Researcher: The binder covers a patch of charged helices and a partly hydrophobic stretch near the C-terminus of its target, an HPt domain-containing protein from Candidatus Roizmanbacteria.

The target is: MTFDIKEYKQSYLDSARLLVNKMKKILLLGPSIEEIKTFHRLAHSLKSQALVMGFQYIGLTGRALEAIFKELLDKKGIIKIDAENIDIYKKALKSVENSLDKIEKNDEEADLTETIKELEEIAGVPVLSLLKLKV

The starting antibody Fv is: VH: QVQLVQSGAEVAKPGTSVKLSCKASGYTSTRGRMQWVKQRPGQGLEWIGTIKQYNGDAGYAQKFQGKATLTADKSSKTVYMHLSSLASEDSAVYYCARLDFLGNIEFIYWGQGTSVTVSS VL: DIVMTQSHLSMSTSLGDPVSITCKASQDVDGILAWYQQKPGQSPRRLIYSAANRDIGVPDRFTGSGAGTDFTFTISSVQAEDLAVYYCQQYGWKPWTFGGGTKLEIK

Predicted structure:
């Protein structure tokens, strides 16, 4: 890898924390359809920014959330967020926050495998198999 | 051993309907989804839709809206596809398939296919 | 809907030769792409998932590569049992869509 994450680290952290904070606020009270659309766009941004920086676990967490909320939007007419799944999404965002803190201190993201497994089961599309393991 | 067993061949008249089944045996995940795929003779594969087995929530490709209806019976591990208003273009082999995950590994299982022939 | 295009309906090759089949998506599929083999009278068999991962029991001569919208499936040394129709499929965004298929033939 030729990209030096230290050069862009603080800019990334500032942006990613803003995305996560907005996503958390949307989940506090059962989100409207417009808030679901916003969450979907924020999840896409979380994915894209993390992958550019080489943070695969955060990026794939964003991918799973993006897929989940895209499916919610595609169910036009009778769109309901899964109440039993909201706590799972909140836990996932907390895990991302903890990983951002680890990046700030150690230049290294956390292992979010269990978070991604949980989201993948809800999303119904593969996410974890996209992880490129460093062996 | 995990298997998907589909119901037998169907011969039907135009304008009628058929109901196909796909039963899982062996291990399955609690949040599993069943996929359905159509293949006309000598032609390619078309995804019809998916159903969440645990709650019956289904989604369809637009081409199959109103043509196919998916339902599930969780206790029997069986998924059904109802095809309505049959026409000659509905003559095909219909497959069910199930995608499961274990860590970063994906497993896919296919049924043997059910042939539907629409003729007068 | 994401259109998956395989530019060749058929390809001719000789036993032992390499062959590559291409697949183009109309938009980014996040690498969530599979390659299927289908022989007459049989169910589809997945060979590759997530663009490059071989399924269990799939010989090493089968490989997949690519990213974004452009994907390639390669058989490094074609065997007689490899004569089949090959389909690409994206399964990252619903509806899931297949390419039109490429039939592999022997000269």
């Amino acid at each position: 890898m030729t990209f030096d994450i230290k050069e862009y680290k603080q800019s990334y952290l500032d942006s990613a924390r803003l995305l996560v904070n907005k996503m958390k606020k949307i989940l506090l009270l059962g989100p409207s359809i417009e808030e679901i659309k916003t969450f979907h766009r924020l999840a896409h941004s979380l994915k894209s920014q993390a992958l550019v920086m080489g943070f695969q676990y955060i990026g794939l967490t964003g991918r799973a959330l993006e897929a989940i909320f895209k499916e919610l939007l595609d169910k036009k007419g009778i769109i309901k967020i899964d109440a039993e799944n909201i706590d799972i999404y909140k836990k996932a965002l907390k895990s991302v926050e903890n990983s951002l803190d680890k990046i700030e201190k150690n230049d290294e993201e956390a292992d979010l495998t269990e978070t991604i497994k949980e989201l993948e089961e809800i999303a119904g599309v593969p996410v974890l198999s996209l992880l490129k393991l460093k062996v | 051993q995990v298997q998907l067993v589909q119901s037998g061949a169907e011969v039907a008249k135009p304008g009628t309907s058929v109901k196909l089944s796909c039963k899982a045996s062996g291990y399955t995940s609690t949040r599993g989804r069943m996929q359905w795929v159509k293949q006309r003779p000598g032609q390619g594969l078309e995804w019809i839709g998916t159903i969440k087995q645990y709650n019956g929530d289904a989604g369809y490709a637009q081409k199959f809206q109103g043509k196919a209806t998916l339902t599930a019976d969780k206790s029997s591990k069986t998924v059904y596809m109802h095809l309505s208003s049959l026409a000659s273009e509905d003559s095909a082999v219909y497959y069910c398939a199930r995608l499961d995950f274990l860590g970063n590994i994906e497993f896919i299982y296919w049924g043997q296919g059910t042939s539907v022939t629409v003729s007068s | 809907d994401i259109v998956m295009t395989q530019s060749h309906l058929s390809m001719s090759t000789s036993l032992g030769d390499p062959v590559s089949i291409t697949c183009k998506a109309s938009q980014d599929v996040d690498g969530i792409l599979a390659w299927y083999q289908q022989k007459p009278g049989q169910s589809p068999r997945r060979l590759i998932y997530s663009a490059a991962n071989r399924d269990i029991g799939v010989p090493d001569r089968f490989t997949g590569s690519g990213a974004g919208t452009d994907f390639t499936f390669t058989i490094s040394s074609v065997q007689a049992e490899d004569l089949a129709v090959y389909y690409c499929q994206q399964y990252g965004w619903k509806p899931w869509t297949f390419g039109g298929g490429t039939k592999l033939e022997i000269k």

Modeller: Every structure and outcome here is a computed prediction, not a measurement. Numbering is sequential along each chain. Binder residues are marked heavy or light, and unmarked ones belong to the target.

Researcher: Heavy R33 forms a salt bridge with E71 and hydrogen bonds to the I122 and A123 backbone. Light I32 touches P126 and L130, and light W93 lies against R63, E66 and K70. Is heavy R33Y + light I32Q + light W93K likely to hurt?

Modeller: Yes, predicted binding falls sharply, and no reliable complex emerges. Losing a charge pair and hydrophobic surface together could explain it, but no single mutation can be blamed.

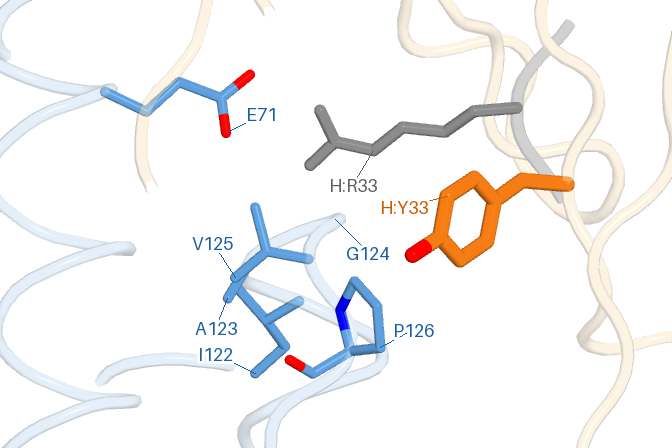
Heavy R33Y near E71 and I122 to P126, with the old side chain gray, the new one orange and target residues blue. These views use one predicted model apiece and draw its polar contacts as dashes; the discussion ignores those that don't recur across predictions.

Researcher: In CDR-H3, heavy F101 covers E120, G124, V125 and P126, while heavy N104 touches L128. I only have budget for improvements. Does heavy F101H + heavy N104F qualify?

Modeller: It qualifies: predicted binding rises, making this the current lead. Heavy H101 keeps only E120 and P126, and heavy R33 loses its salt bridge, but heavy F104 meets both L128 and L131. A ring plausibly suits those leucines, though the mutations aren't separated.

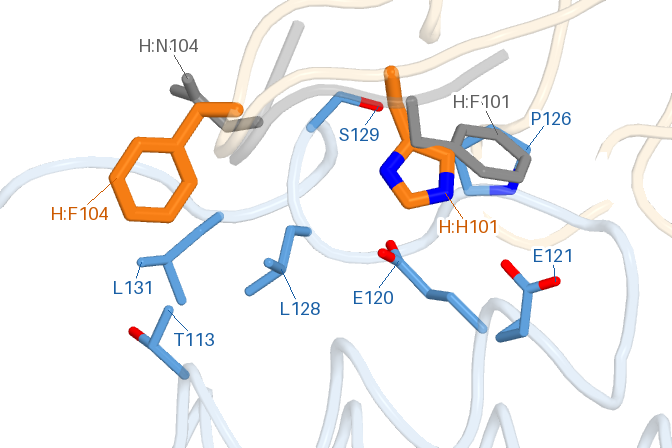
Heavy F101H + heavy N104F, with E120, P126, L128 and L131.

Researcher: Light K94, in CDR-L3, pairs with E71. Would light K94W strengthen the grip?

Modeller: No, the modelled grip weakens. The tryptophan touches E71, G124 and V125 and hydrogen bonds to the A123 backbone, while heavy R33 regains E71. In this setting, those gains may not repay the lost lysine charge pair.

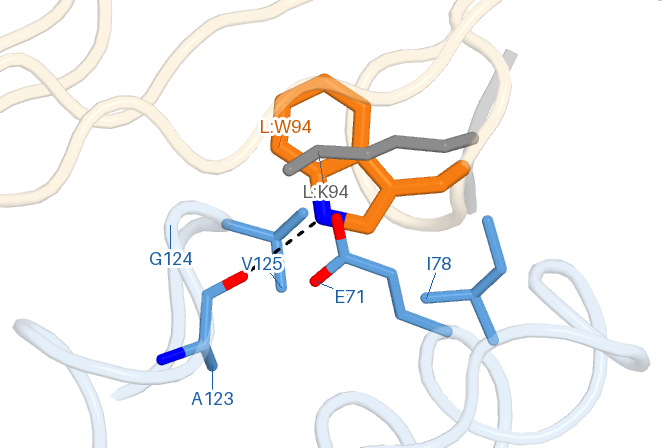
Light K94W beside E71, A123, G124 and V125.

Researcher: Heavy H101 touches E120 and P126, heavy F104 touches L128 and L131, and light W93 spans R63, E66, A67 and K70. Would heavy H101F + heavy F104D + light W93Y do harm?

Modeller: Yes, the prediction is far worse, with no dependable docking. A carboxylate beside leucines is one suspect, and the smaller ring at light 93 is another.

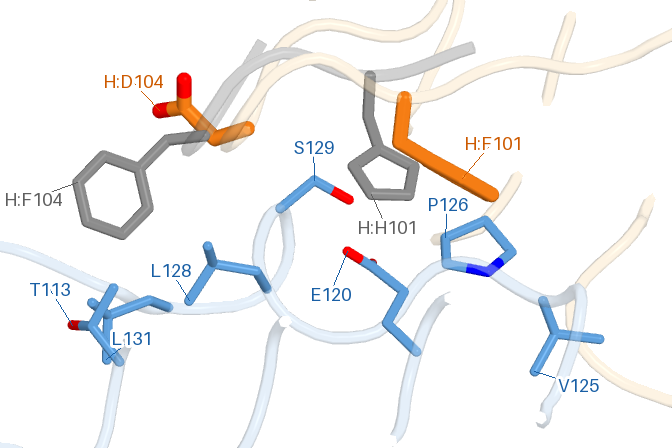
Heavy F104D + heavy H101F, with E120, P126, L128 and L131.

Researcher: Does heavy F104I + light W93Y, at those same leucine and helix contacts, earn a place in the budget?

Modeller: It doesn't; predicted binding drops steeply and the placement is uncertain. Keeping heavy 104 hydrophobic isn't enough here. Suspicion grows around light W93Y, although isoleucine could also fit poorly.

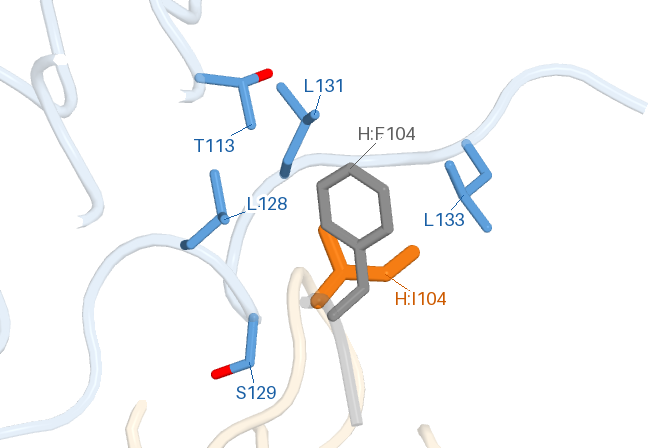
Heavy F104I near L128, L131 and L133.

Researcher: Heavy G59 in CDR-H2 grazes K76 and I78, and light Y91 grazes V125 and P126. Would heavy G59A + light Y91N tighten binding?

Modeller: No, it is predicted to be much weaker, without a trustworthy binding mode. Such faint contacts don't explain that. Either residue might support the shape of the binding loops.

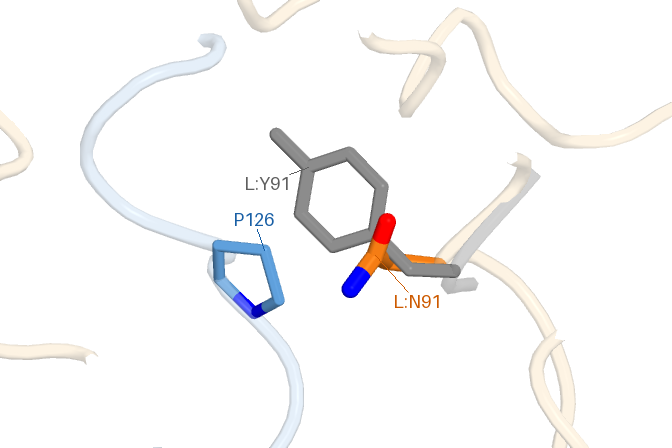
Light Y91N beside P126.

Researcher: Heavy G103 in CDR-H3 only brushes K117 and L128. Is heavy G103L likely to hurt?

Modeller: Yes, badly: the prediction no longer settles on a complex. The loop may need glycine's backbone freedom, or there may be no room for leucine.

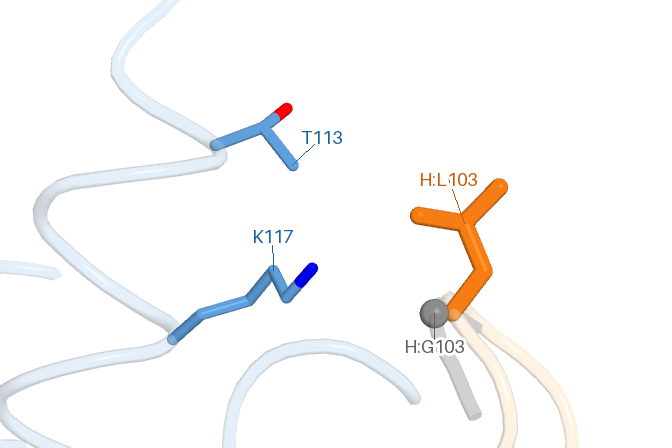
Heavy G103L near T113 and K117.

Researcher: Light S50 in CDR-L2 hydrogen bonds to S129. Does light S50E count as an improvement?

Modeller: No, computed binding goes down. Glutamate keeps that bond and reaches L130, but heavy L99 loses P126 and heavy F104 loses L128. Despite new heavy-chain bonds to E121, the longer, charged side chain seems to unsettle the hydrophobic contacts.

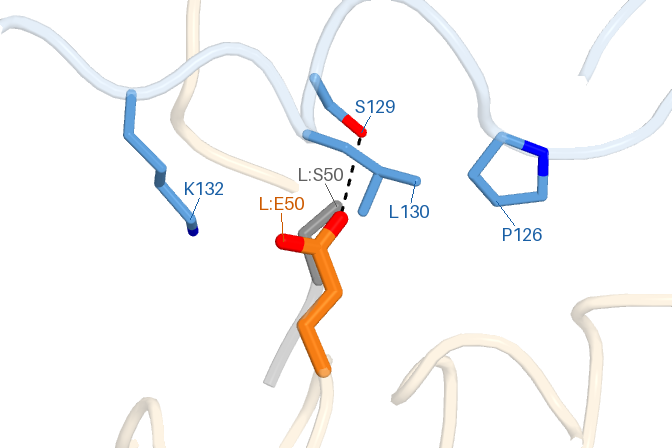
Light S50E with P126, S129, L130 and K132.

Researcher: Heavy L99 in CDR-H3 rests on P126. Would heavy L99F + light S50D, again changing the partner of S129, improve the hold?

Modeller: No, the predicted hold is far weaker, with no credible arrangement. An acid at light 50 again looks unfavorable, though the bulkier heavy F99 may contribute.

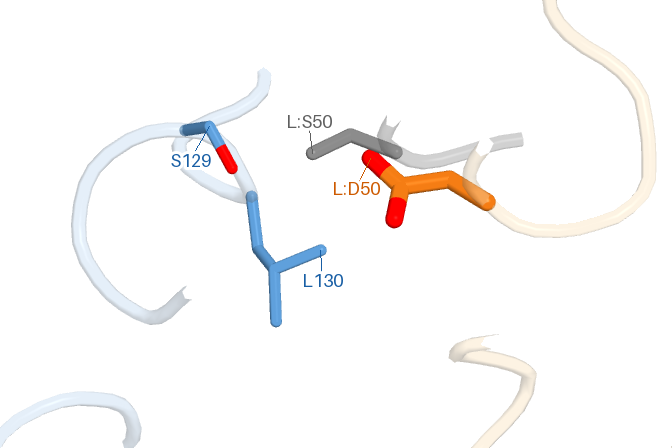
Light S50D beside S129 and L130.

Researcher: Heavy R31 in CDR-H1 skims E121, and light N53 in CDR-L2 hydrogen bonds to the S129 backbone. Should I expect damage from heavy R31S + light N53F?

Modeller: Yes, the predicted loss is large and the docking unreliable. Phenylalanine cannot make that hydrogen bond, and serine removes a positive charge near a glutamate. Either could matter.

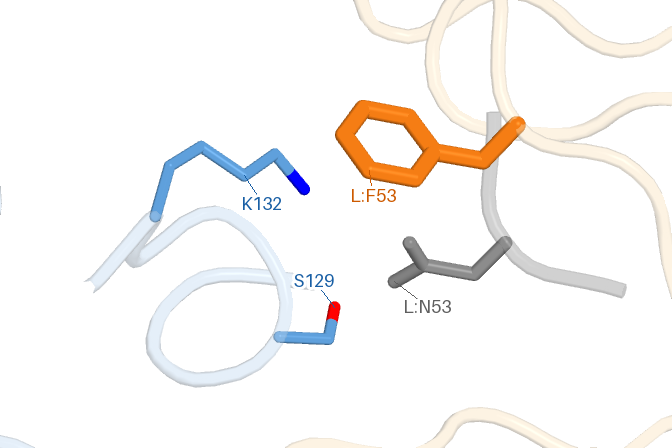
Light N53F near S129 and K132.

Researcher: Heavy H101 still touches E120 and P126, framework residue light Y49 touches S129, and light K94 pairs with E71. Does heavy H101F + light Y49R + light K94W qualify?

Modeller: It does: predicted binding rises greatly, and this becomes the current lead. Heavy F101 recovers G124 and V125. Light W94 touches those too, along with E71, and hydrogen bonds to the A123 backbone, while heavy R33 pairs with E71 again. Light R49 has no lasting target contact. Since light K94W alone was unfavorable, the two rings may work together around this loop, but an indirect effect of light Y49R remains possible.

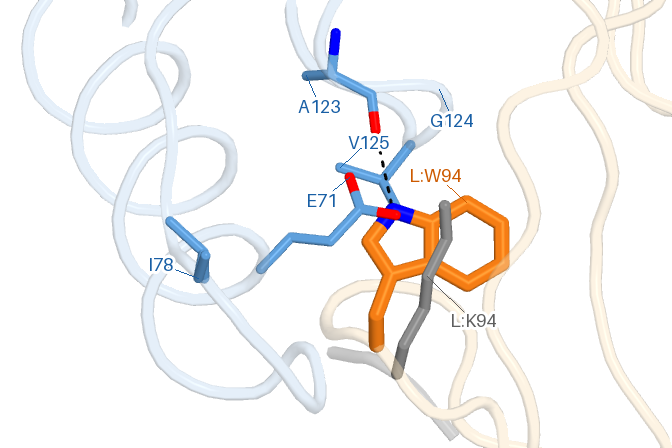
Light K94W with E71, I78, A123, G124 and V125.

Researcher: With heavy F101 back on E120 and G124 to P126, would heavy F101W grip harder?

Modeller: No, the modelled grip weakens. Tryptophan keeps those contacts and adds a hydrogen bond to E120, so the contacts don't explain the loss. Its bulk may fit less comfortably.

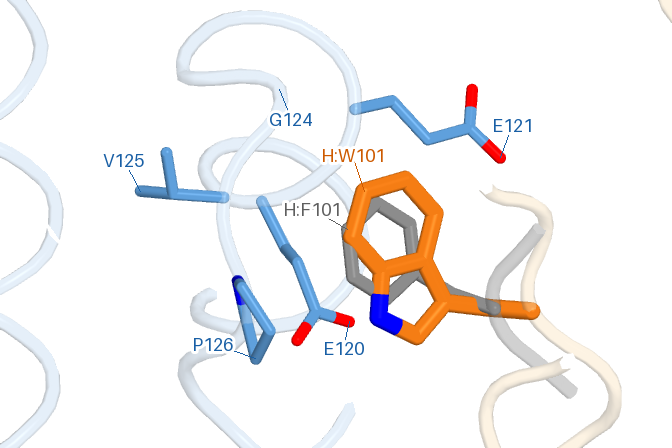
Heavy F101W against E120, G124, V125 and P126.

Researcher: Heavy T50 in CDR-H2 just grazes E71. Is heavy T50S likely to hurt?

Modeller: No, predicted binding stays about the same. Serine makes no persistent contact, and heavy F104 picks up L133. The methyl group seems to matter little here, and the current lead keeps threonine.

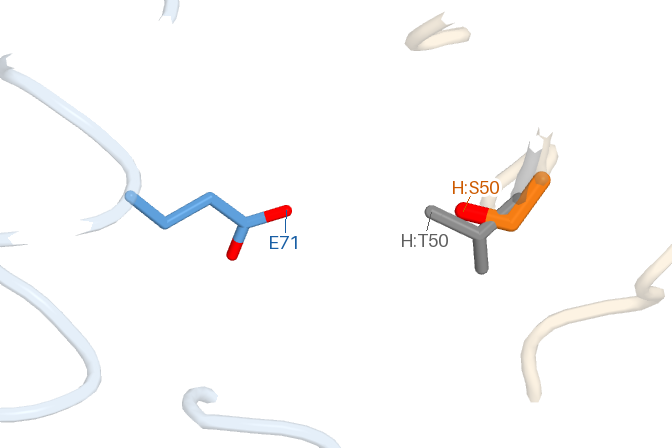
Heavy T50S near E71.

Researcher: Heavy S29 in CDR-H1 brushes E121, heavy L99 touches P126, and heavy F104 covers L128 and L131. Is heavy S29F + heavy L99I + heavy F104Y worth the budget?

Modeller: No, predicted binding is flat, so the current lead stands. Heavy F29 makes no stable contact, heavy I99 keeps P126, and heavy Y104 holds the leucines, including L133, while hydrogen bonding to T113. The CDR-H3 swaps probably preserve the hydrophobic fit, although opposing effects could cancel.

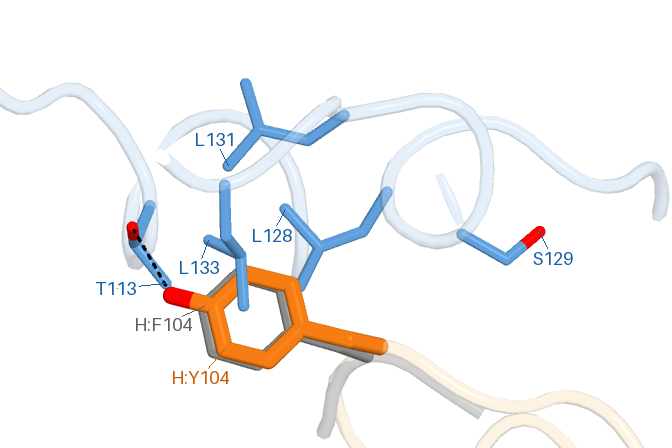
Heavy F104Y with T113, L128, L131 and L133.

Researcher: Would heavy F101Y, adding a hydroxyl to the ring over E120 and G124 to P126, strengthen binding?

Modeller: No, binding is expected to weaken. Tyrosine hydrogen bonds to the G124 and V125 backbone but no longer packs against G124. As with tryptophan, extra polar bonding apparently doesn't make up for a poorer fit.

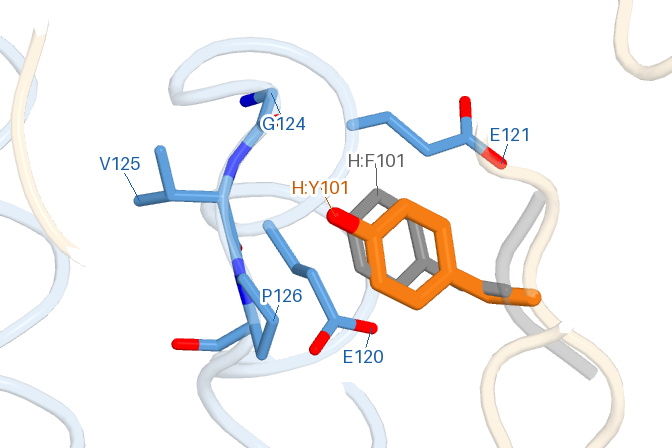
Heavy F101Y beside E120, G124, V125 and P126.

Researcher: Heavy Y54 in CDR-H2 has no consistent contact with the target. Would heavy Y54S hurt?

Modeller: No, it is predicted to help, and the mutant becomes the current lead. Serine makes no lasting contact either, and heavy E106 loses its contact with P126, so the contacts leave the gain unexplained.

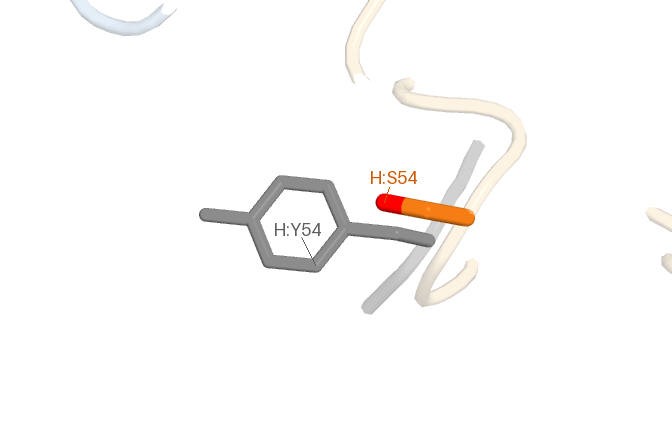
Heavy Y54S, with no target residue close enough to draw.

Researcher: Light W94 now lies against E71, D74, K76 and G77. Does light W94Q qualify?

Modeller: It doesn't; predicted binding falls sharply. Glutamine hydrogen bonds to E71 but gives up the other contacts, and heavy T50 loses I78. In this background, the broad ring seems to supply coverage that a slim polar side chain cannot.

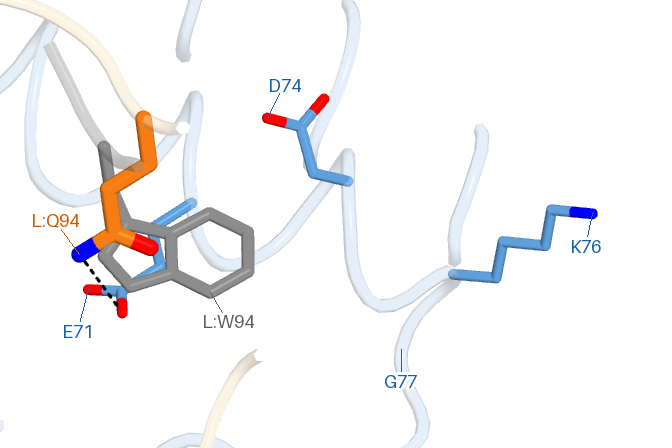
Light W94Q with E71, D74, K76 and G77.

Researcher: Which design is best overall?

Modeller: The one carrying heavy Y54S + heavy N104F + light Y49R + light K94W, with heavy F101 restored. Its predicted binding is far better than the start's, and its interface is modelled with confidence.

Its sequence is: VH: QVQLVQSGAEVAKPGTSVKLSCKASGYTSTRGRMQWVKQRPGQGLEWIGTIKQSNGDAGYAQKFQGKATLTADKSSKTVYMHLSSLASEDSAVYYCARLDFLGFIEFIYWGQGTSVTVSS VL: DIVMTQSHLSMSTSLGDPVSITCKASQDVDGILAWYQQKPGQSPRRLIRSAANRDIGVPDRFTGSGAGTDFTFTISSVQAEDLAVYYCQQYGWWPWTFGGGTKLEIK

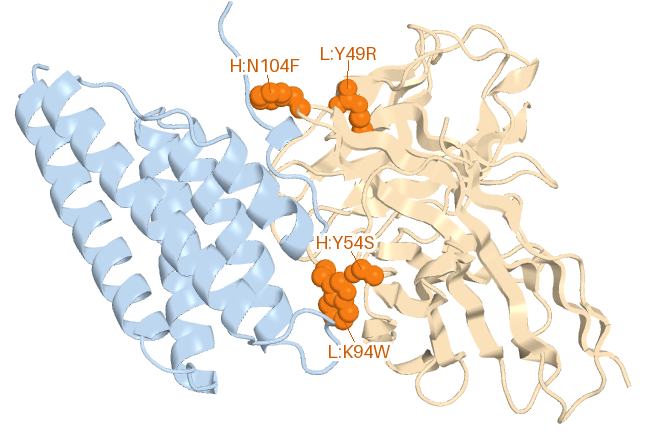
The final complex, with the target pale blue, the binder pale orange and side chains that differ from the start as orange spheres.

Researcher: So what does this target want from a binder?

Modeller: The predictions favor aromatic coverage: phenylalanine at heavy 101 over E120 and G124 to P126, and phenylalanine or perhaps tyrosine at heavy 104 against L128, L131 and L133. Tryptophan at light 94 suits the surface around E71 and K76, but only proves favorable alongside heavy F101 and light R49.

They also support keeping light W93 along E66 to K70 and heavy R33 opposite E71, though neither is changed alone. Light D30 complements K47 and R63 but is untested. Serine is preferred to tyrosine at heavy 54, for unclear reasons.

They disfavor leucine in place of heavy G103, acids at light 50, and tryptophan or tyrosine at heavy 101. On this surface, a new hydrogen bond is no assurance of better predicted binding, and a residue that hardly contacts the target can still matter.